# A nanobody against the PpiC domain of PrsA

The target is the PpiC domain of the foldase PrsA from Lactococcus lactis subsp. cremoris.

Target sequence: QPKVTVQHILTSDEDTAKQVISDLAAGKDFAMLAKTDSIDTATKDNGGKISFELNNKTLDATFKDAAYKLKNGDYTQTPVKVTDGYEVIKMIN

Starting nanobody, numbered sequentially along the chain: QLQLVESGGGLVQAGGSMRLSCAASRNIEDYTMGWHRQAPGKQRELVAKIIATVTYYADSVKGRFTISRDNTKNTVYLQMNSLKVEDTAVYYCAASRSLFTQTYWGQGTQVTVSS

Predicted structure:
Amino acid sequence: QPKVTVQHILTSDEDTAKQVISDLAAGKDFAMLAKTDSIDTATKDNGGKISFELNNKTLDATFKDAAYKLKNGDYTQTPVKVTDGYEVIKMIN
Amino acid sequence: QLQLVESGGGLVQAGGSMRLSCAASRNIEDYTMGWHRQAPGKQRELVAKIIATVTYYADSVKGRFTISRDNTKNTVYLQMNSLKVEDTAVYYCAASRSLFTQTYWGQGTQVTVSS
């Protein structure tokens, strides 16, 4: 099955996610922002990386939809509301 | 497979306090942990959850209940203070990973609050 790899940062509030997006626009490194700002302990210390199969049925649908709209190297320009907070997502491939 | 076992339930008078524990069969550091409850004739509802150190509470329990975790003991707690008859329910421990829909459930522990 083909796999999708993204980097993501989960925050507890929208304003933090907006600040992450602003920092990315200012050229800050996604992996360092994941380490400092993400509350997803499973991925924050590995650049926020997560891989999943295209036919995955267990990931948050809003997360997947936002990720699938991105070109490689692009990141979400507004926070993505998910069950556990707000996401900033960058498509890797 | 993650197994969850609740304990600490029982009978308590209104106004009283009770602490529930949930022992996990493995490390829970990367899980969102939560407590849900189901009163007779009602649907199961979220009471509290904790993601890393960030906590969320249902409006009906804010200020009275506190969720906490001890990752070194693979255990999650629910401290319930100022208990009301309406808090009577079976309480379930839940675990999930962020962004995933799979939830692991315990078998539940009964909390009965008498007037």

All structures and outcomes here are computed predictions, and none has been measured in an experiment.

## The CDR2 and CDR3 contacts

Do valine in place of Lys49, valine in place of Ile51 and histidine in place of Phe100 strengthen or weaken the complex? The nanobody's Lys49 forms a salt bridge with target Asp84, Ile51 rests against target Ile39 and Asp84, and Phe100 lies on target Ile50, Thr58 and Leu59. The edits are predicted to weaken it, so the starting sequence remains the working design. No reliable binding arrangement emerges, and the loss cannot be assigned to any one edit.

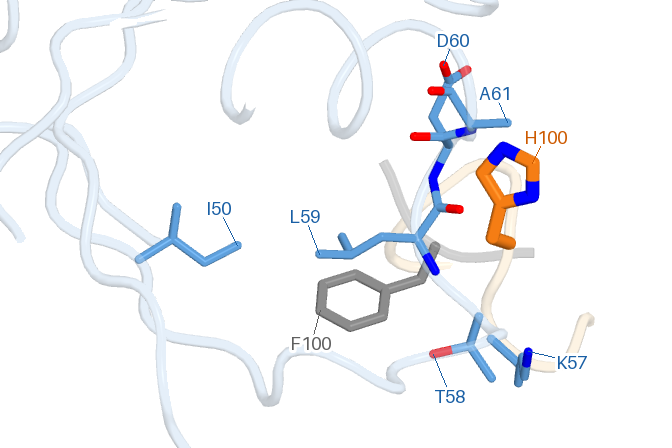
Histidine (orange) in place of Phe100 (gray), overlaid on the earlier pose, with target residues including Ile50, Thr58 and Leu59 in blue. Throughout, dashed lines are the polar contacts of just the one model drawn; only those that persist from model to model count as bonds in the text.

Is the design with isoleucine in place of Thr101, a CDR3 residue that touches and hydrogen-bonds to target Thr58, worse at binding? No, predicted binding is comparable, and the edit is not kept. Isoleucine preserves the packing and the bond between backbones but loses threonine's additional hydrogen bond, which suggests that the hydroxyl is dispensable.

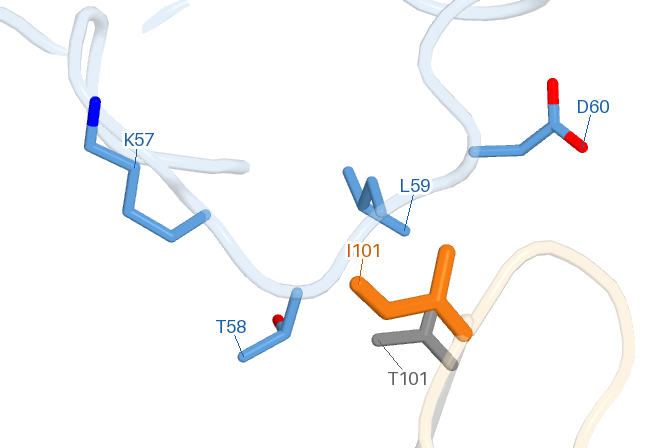
Isoleucine in place of Thr101, beside target Lys57, Thr58 and Leu59.

Should we expect serine in place of Val54, which sits against target Ser12 from CDR2, to leave binding intact or change it? The prediction is a change for the worse, and valine stays. The variant cannot be placed with confidence. A small polar side chain may pack less well here, or may alter the shape of the loop.

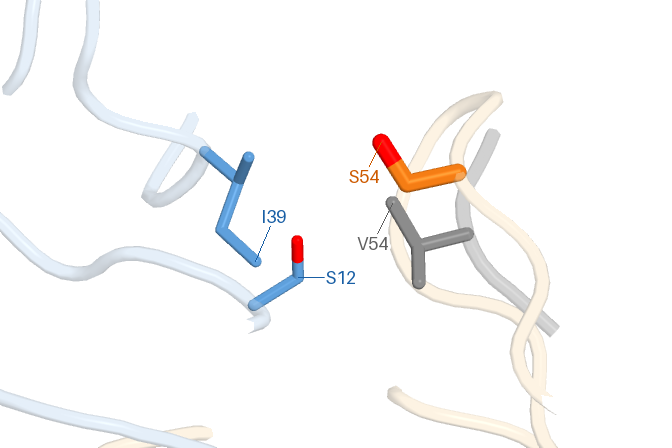
Serine in place of Val54, near target Ser12 and Ile39.

Do lysine in place of Ser98, alanine in place of Leu99 and valine in place of Phe100 strengthen or weaken the complex? In CDR3, Ser98 grazes target Leu10, Asp40 and Asp84. Leu99 nestles among target His8, Phe63, Val82 and Glu87, and Phe100 covers the patch around target Leu59. The modelled complex weakens, and the edits are dropped. Its geometry is uncertain, but shrinking two neighboring hydrophobic side chains plausibly costs packing.

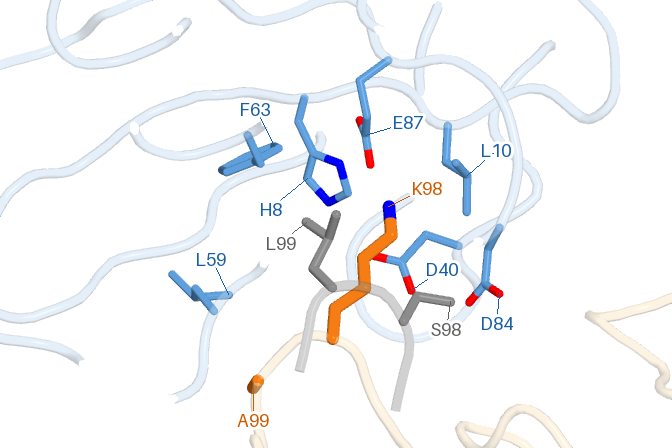
Alanine in place of Leu99 and lysine in place of Ser98, overlaid on the earlier pose near target His8, Leu10 and Phe63.

## Around target Asp84 and Thr41

Is the design with leucine in place of Lys49, the salt-bridge partner of target Asp84, worse at binding? Yes, it is predicted to be worse, so lysine stays. There is no dependable structure to inspect, but leucine cannot pair with a carboxylate, and this single edit points to the charge pair as a useful contact.

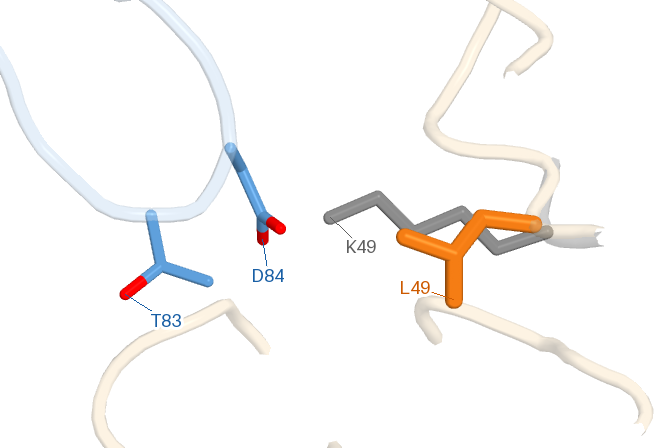
Leucine in place of Lys49, overlaid on the earlier pose beside target Thr83 and Asp84.

Should we expect proline in place of Lys49, leucine in place of Ile51 and leucine in place of Ser98 to leave binding intact? All three original residues meet target Asp84, though Ser98 does so only faintly. Computed binding changes for the worse, and none is kept. The new contacts are unresolved. Losing the salt bridge may be enough, and proline could also distort the strand leading into CDR2.

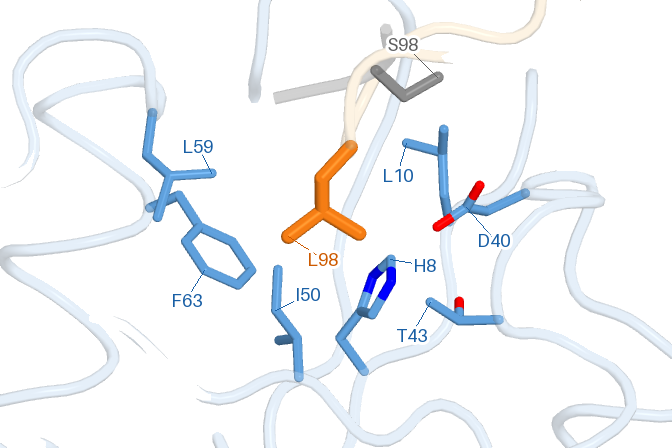
Leucine in place of Ser98, near target His8, Leu10 and Asp40.

Do valine in place of Asp30, serine in place of Val54 and lysine in place of Ser98 strengthen or weaken the complex? Asp30, in CDR1, hydrogen-bonds to target Thr41 and touches target Ala42, while Val54 meets target Ser12 and Ser98 skims target Leu10. They weaken the predicted complex and are set aside. No clear docking arrangement appears. Serine at 54 is already unfavorable alone, so this says little about the other two edits.

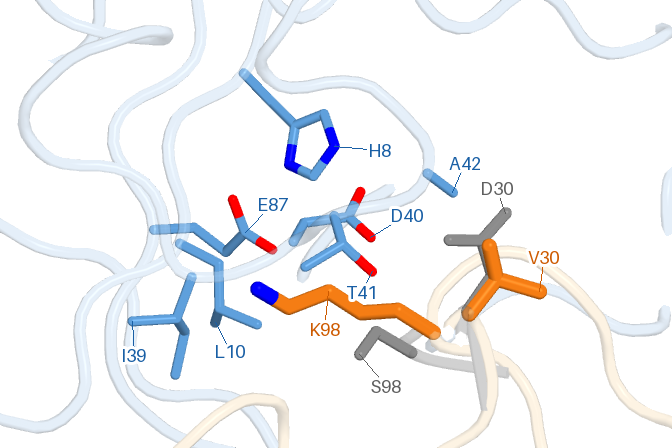
Valine in place of Asp30 and lysine in place of Ser98, overlaid on the earlier pose near target Leu10, Thr41 and Ala42.

Is the design with lysine in place of Ile51, glutamate in place of Tyr56 and tryptophan in place of Phe100 worse at binding? Ile51 leans on target Ile39 and Asp84, Tyr56 hydrogen-bonds to the backbone of that aspartate, and Phe100 lies by target Leu59. Yes, it is worse in the prediction, and the working design stands. Without a trustworthy structure, charge repulsion near target Asp84, lost hydrophobic contact and crowding by tryptophan all remain possible causes.

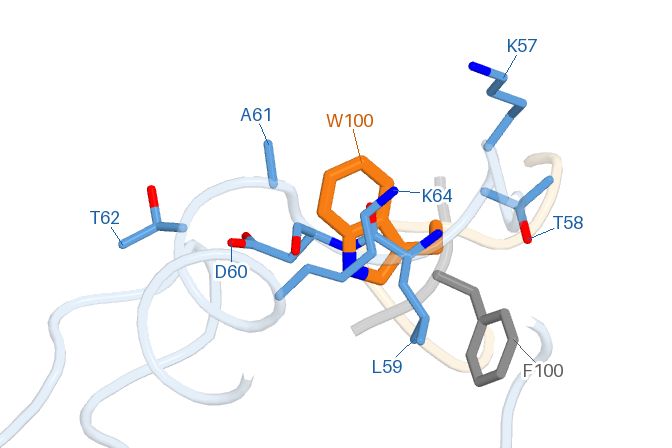
Tryptophan in place of Phe100, overlaid on the earlier pose near target Thr58, Leu59 and Asp60.

## The hydrophobic residues of CDR3

Should we expect isoleucine in place of Phe100, whose ring contacts target Ile50, Thr58 and Leu59, to leave binding intact or change it? Expect a change for the worse, so the edit is discarded. Where isoleucine would sit is unclear. Hydrophobicity alone seems insufficient, and a side chain that branches next to the backbone may have the wrong shape or reach.

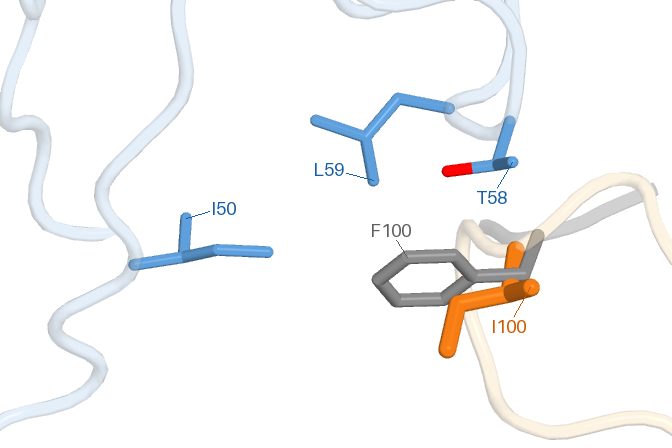
Isoleucine in place of Phe100, with target Ile50, Thr58 and Leu59.

Do aspartate in place of Glu29, phenylalanine in place of Tyr56 and isoleucine in place of Leu99 strengthen or weaken the complex? The backbone of Glu29 bonds to target Thr41, and Tyr56 bonds to the backbone of target Asp84. Leu99 packs by target His8 and Phe63 and shares a backbone hydrogen bond with target Asp60. The edits weaken the computed complex and are not retained. The binding geometry is unsettled, but even these conservative swaps remove a hydroxyl and move a branch point, either of which could matter.

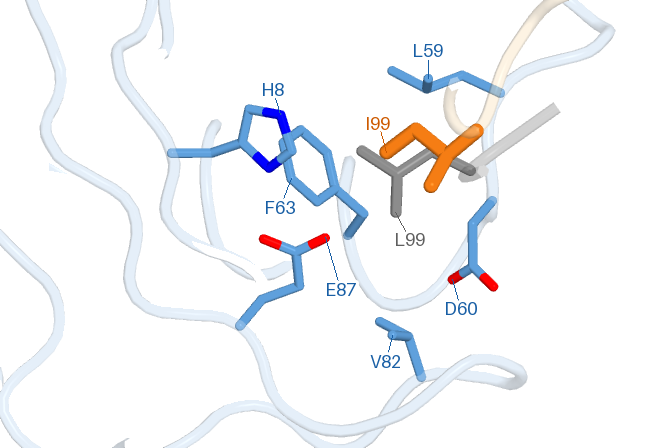
Isoleucine in place of Leu99, among target His8, Phe63, Val82 and Glu87.

Is the design with serine in place of Phe100, removing the ring that covers target Ile50, Thr58 and Leu59, worse at binding? Yes, predicted binding is worse, and serine is not adopted. The model offers no firm placement, though serine is probably too small and polar to cover this patch.

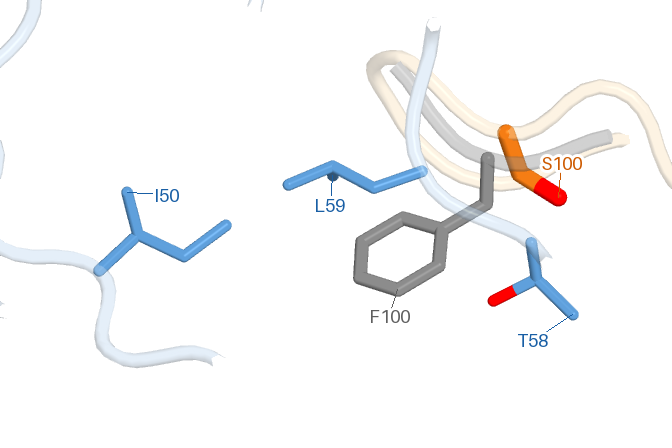
Serine in place of Phe100, with target Ile50, Thr58 and Leu59.

## Near target Ile39 and Leu10

Should we expect serine in place of Ala52, a CDR2 residue that only brushes target Ile39 and Thr41, to leave binding intact or change it? It is predicted to leave binding about the same, and alanine stays. Serine makes the same glancing contacts, so its hydroxyl apparently finds nothing useful to do.

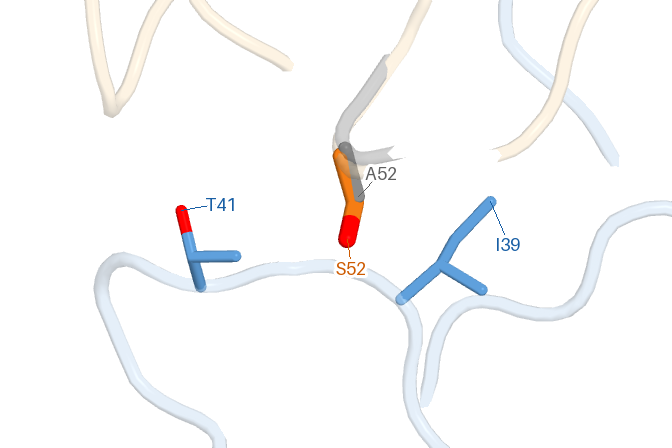
Serine in place of Ala52, beside target Ile39 and Thr41.

Do arginine in place of Asp30, isoleucine in place of Lys49 and leucine in place of Ile51 strengthen or weaken the complex? Asp30 meets target Thr41 and Ala42, Lys49 pairs with target Asp84, and Ile51 touches that aspartate and target Ile39. They weaken it in the model, and none carries forward. The contacts cannot be read reliably, but the result matches the other designs that give up the salt bridge.

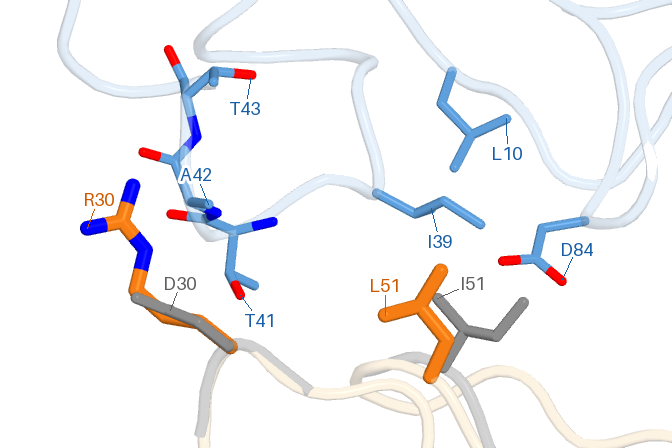
Arginine in place of Asp30 and leucine in place of Ile51, overlaid on the earlier pose near target Ile39, Thr41 and Asp84.

Is the design with histidine in place of Tyr56, histidine in place of Ser98 and methionine in place of Leu99 worse at binding? Tyr56 bonds to the backbone of target Asp84, Ser98 lightly meets target Leu10 and Asp40, and Leu99 sits against target His8 and Phe63. Yes, it is computed to be worse, so the working design is still the starting sequence. No convincing arrangement is found, and the contacts cannot tell us which edit is responsible.

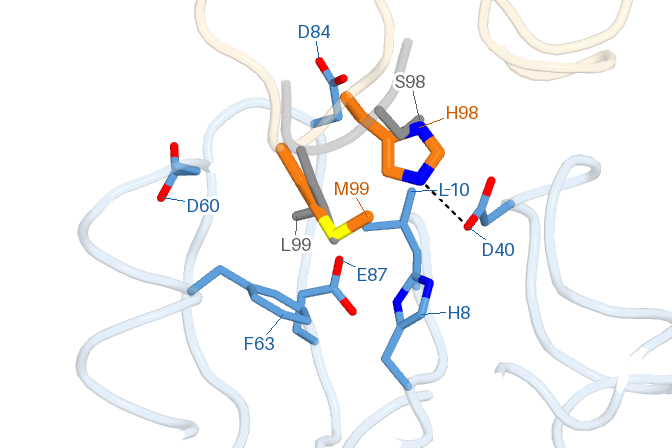
Methionine in place of Leu99 and histidine in place of Ser98, near target His8, Leu10, Asp40 and Phe63.

## The CDR1 and CDR3 contacts

Should we expect histidine in place of Asp30, methionine in place of Phe100 and isoleucine in place of Thr101 to leave binding intact? Asp30 contacts target Thr41 and Ala42, Phe100 covers target Ile50, Thr58 and Leu59, and Thr101 bonds to target Thr58. Predicted binding changes greatly for the better, and all three edits enter the working design.

His30 keeps the hydrogen bond to target Thr41 and now packs against that residue as well as Ala42. Met100 holds target Thr58 and Leu59 but gives up Ile50, and Ile101 retains its packing and backbone bond with target Thr58. The nanobody's Glu29 loses its backbone bond to target Thr41. Broader contact from the histidine ring may contribute, as may the flexibility of methionine, but this design does not separate the edits.

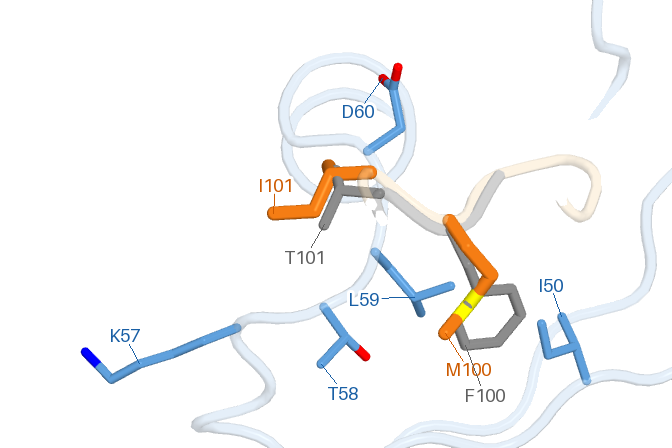
Isoleucine in place of Thr101 and methionine in place of Phe100, with target Ile50, Thr58 and Leu59.

Does proline in place of Ser98, which hardly reaches target Leu10, Asp40 and Asp84, strengthen or weaken the complex? It strengthens the predicted complex by a large margin and joins the working design. Proline sits against target Leu10 and Asp40, turning a marginal touch into packing. Its compact ring probably fills space that serine leaves open, and its restricted backbone may also steady CDR3.

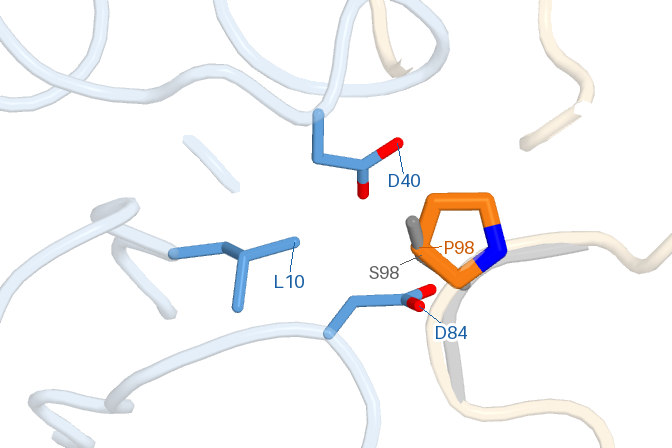
Proline in place of Ser98, with target Leu10, Asp40 and Asp84.

Is the design with asparagine in place of Lys49, lysine in place of Ile51 and arginine in place of Pro98 worse at binding? Lys49 now bonds to the backbone of target Thr83 as well as pairing with target Asp84. Ile51 contacts target Ile39 and Asp84, and Pro98 rests on target Leu10 and Asp40. Yes, it is predicted to be far worse, and the edits are rejected. The nanobody has no well-defined position on the target. Acidic neighbors might seem to invite positive charges, but any attraction probably fails to repay the loss of the original salt bridge and packing.

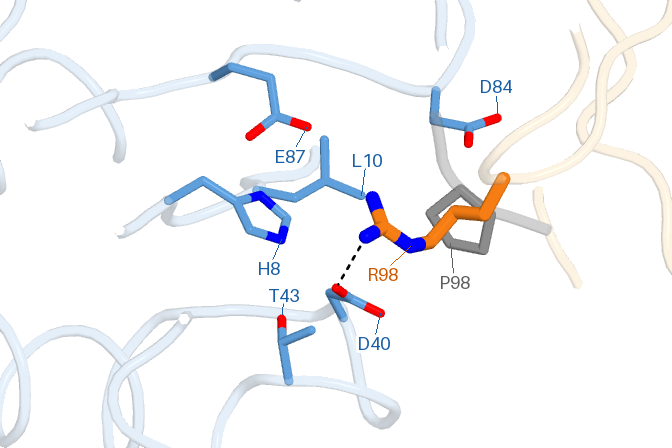
Arginine in place of Pro98, near target Leu10, Asp40, Asp84 and Glu87.

Should we expect aspartate in place of His30 to leave binding intact or change it? In the working design, this histidine packs against target Thr41 and Ala42 and hydrogen-bonds to both, reaching Ala42 at its backbone. Computed binding becomes much worse, so histidine stays. Aspartate keeps the Thr41 bond and the Ala42 packing but loses the other interactions, while the nanobody's Val54 regains contact with target Ser12. This reversal isolates position 30 and suggests that histidine's fuller fit matters, at least with Pro98 present.

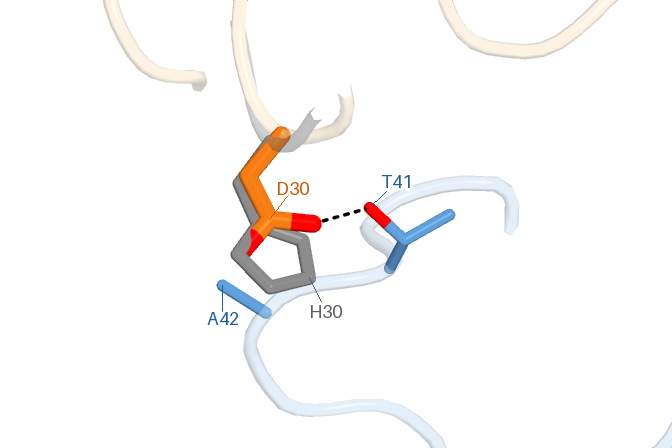
Aspartate in place of His30, beside target Thr41 and Ala42.

## The whole interface

The best design overall has histidine in place of Asp30, proline in place of Ser98, methionine in place of Phe100 and isoleucine in place of Thr101. It is predicted to bind far better than the starting nanobody, and its interface is modelled with confidence.

Final sequence: QLQLVESGGGLVQAGGSMRLSCAASRNIEHYTMGWHRQAPGKQRELVAKIIATVTYYADSVKGRFTISRDNTKNTVYLQMNSLKVEDTAVYYCAASRPLMIQTYWGQGTQVTVSS

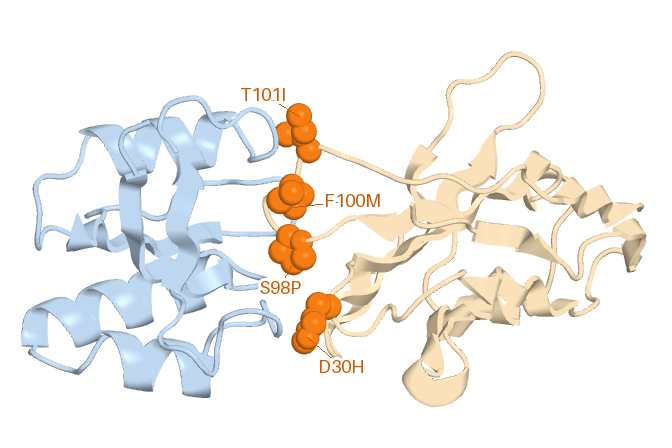
The final complex, with the target in pale blue, the nanobody in pale orange and the side chains that differ from the start as orange spheres.

The predictions favor, most clearly, histidine at nanobody position 30, where it can both pack and hydrogen-bond at target Thr41 and Ala42, and proline at 98 against target Leu10 and Asp40. They also favor lysine at 49 as a positive partner for target Asp84. A single edit supports each of these choices. The nanobody's Thr32 and Ile51 surround the same aspartate, with Ile51 also meeting target Ile39, though neither is tested alone.

Along the rest of CDR3, the favored design combines hydrophobic side chains with backbone hydrogen bonds to target Thr58 and Asp60. Leu99 fits against target His8, Phe63 and Glu87, and Met100 lies on target Thr58 and Leu59, although methionine is never compared with phenylalanine in isolation. Position 101 accepts threonine or isoleucine in the starting design, just as 52 accepts alanine or serine.

The predictions argue against removing the charge at 49, returning to aspartate at 30, or putting serine or isoleucine at 100. Serine at 54 is also unfavorable in the starting design, even though Val54 is not among the final contacts. Long, positively charged side chains at 51 or 98 and replacements for Leu99 call for caution, but the evidence against them comes only from combined edits.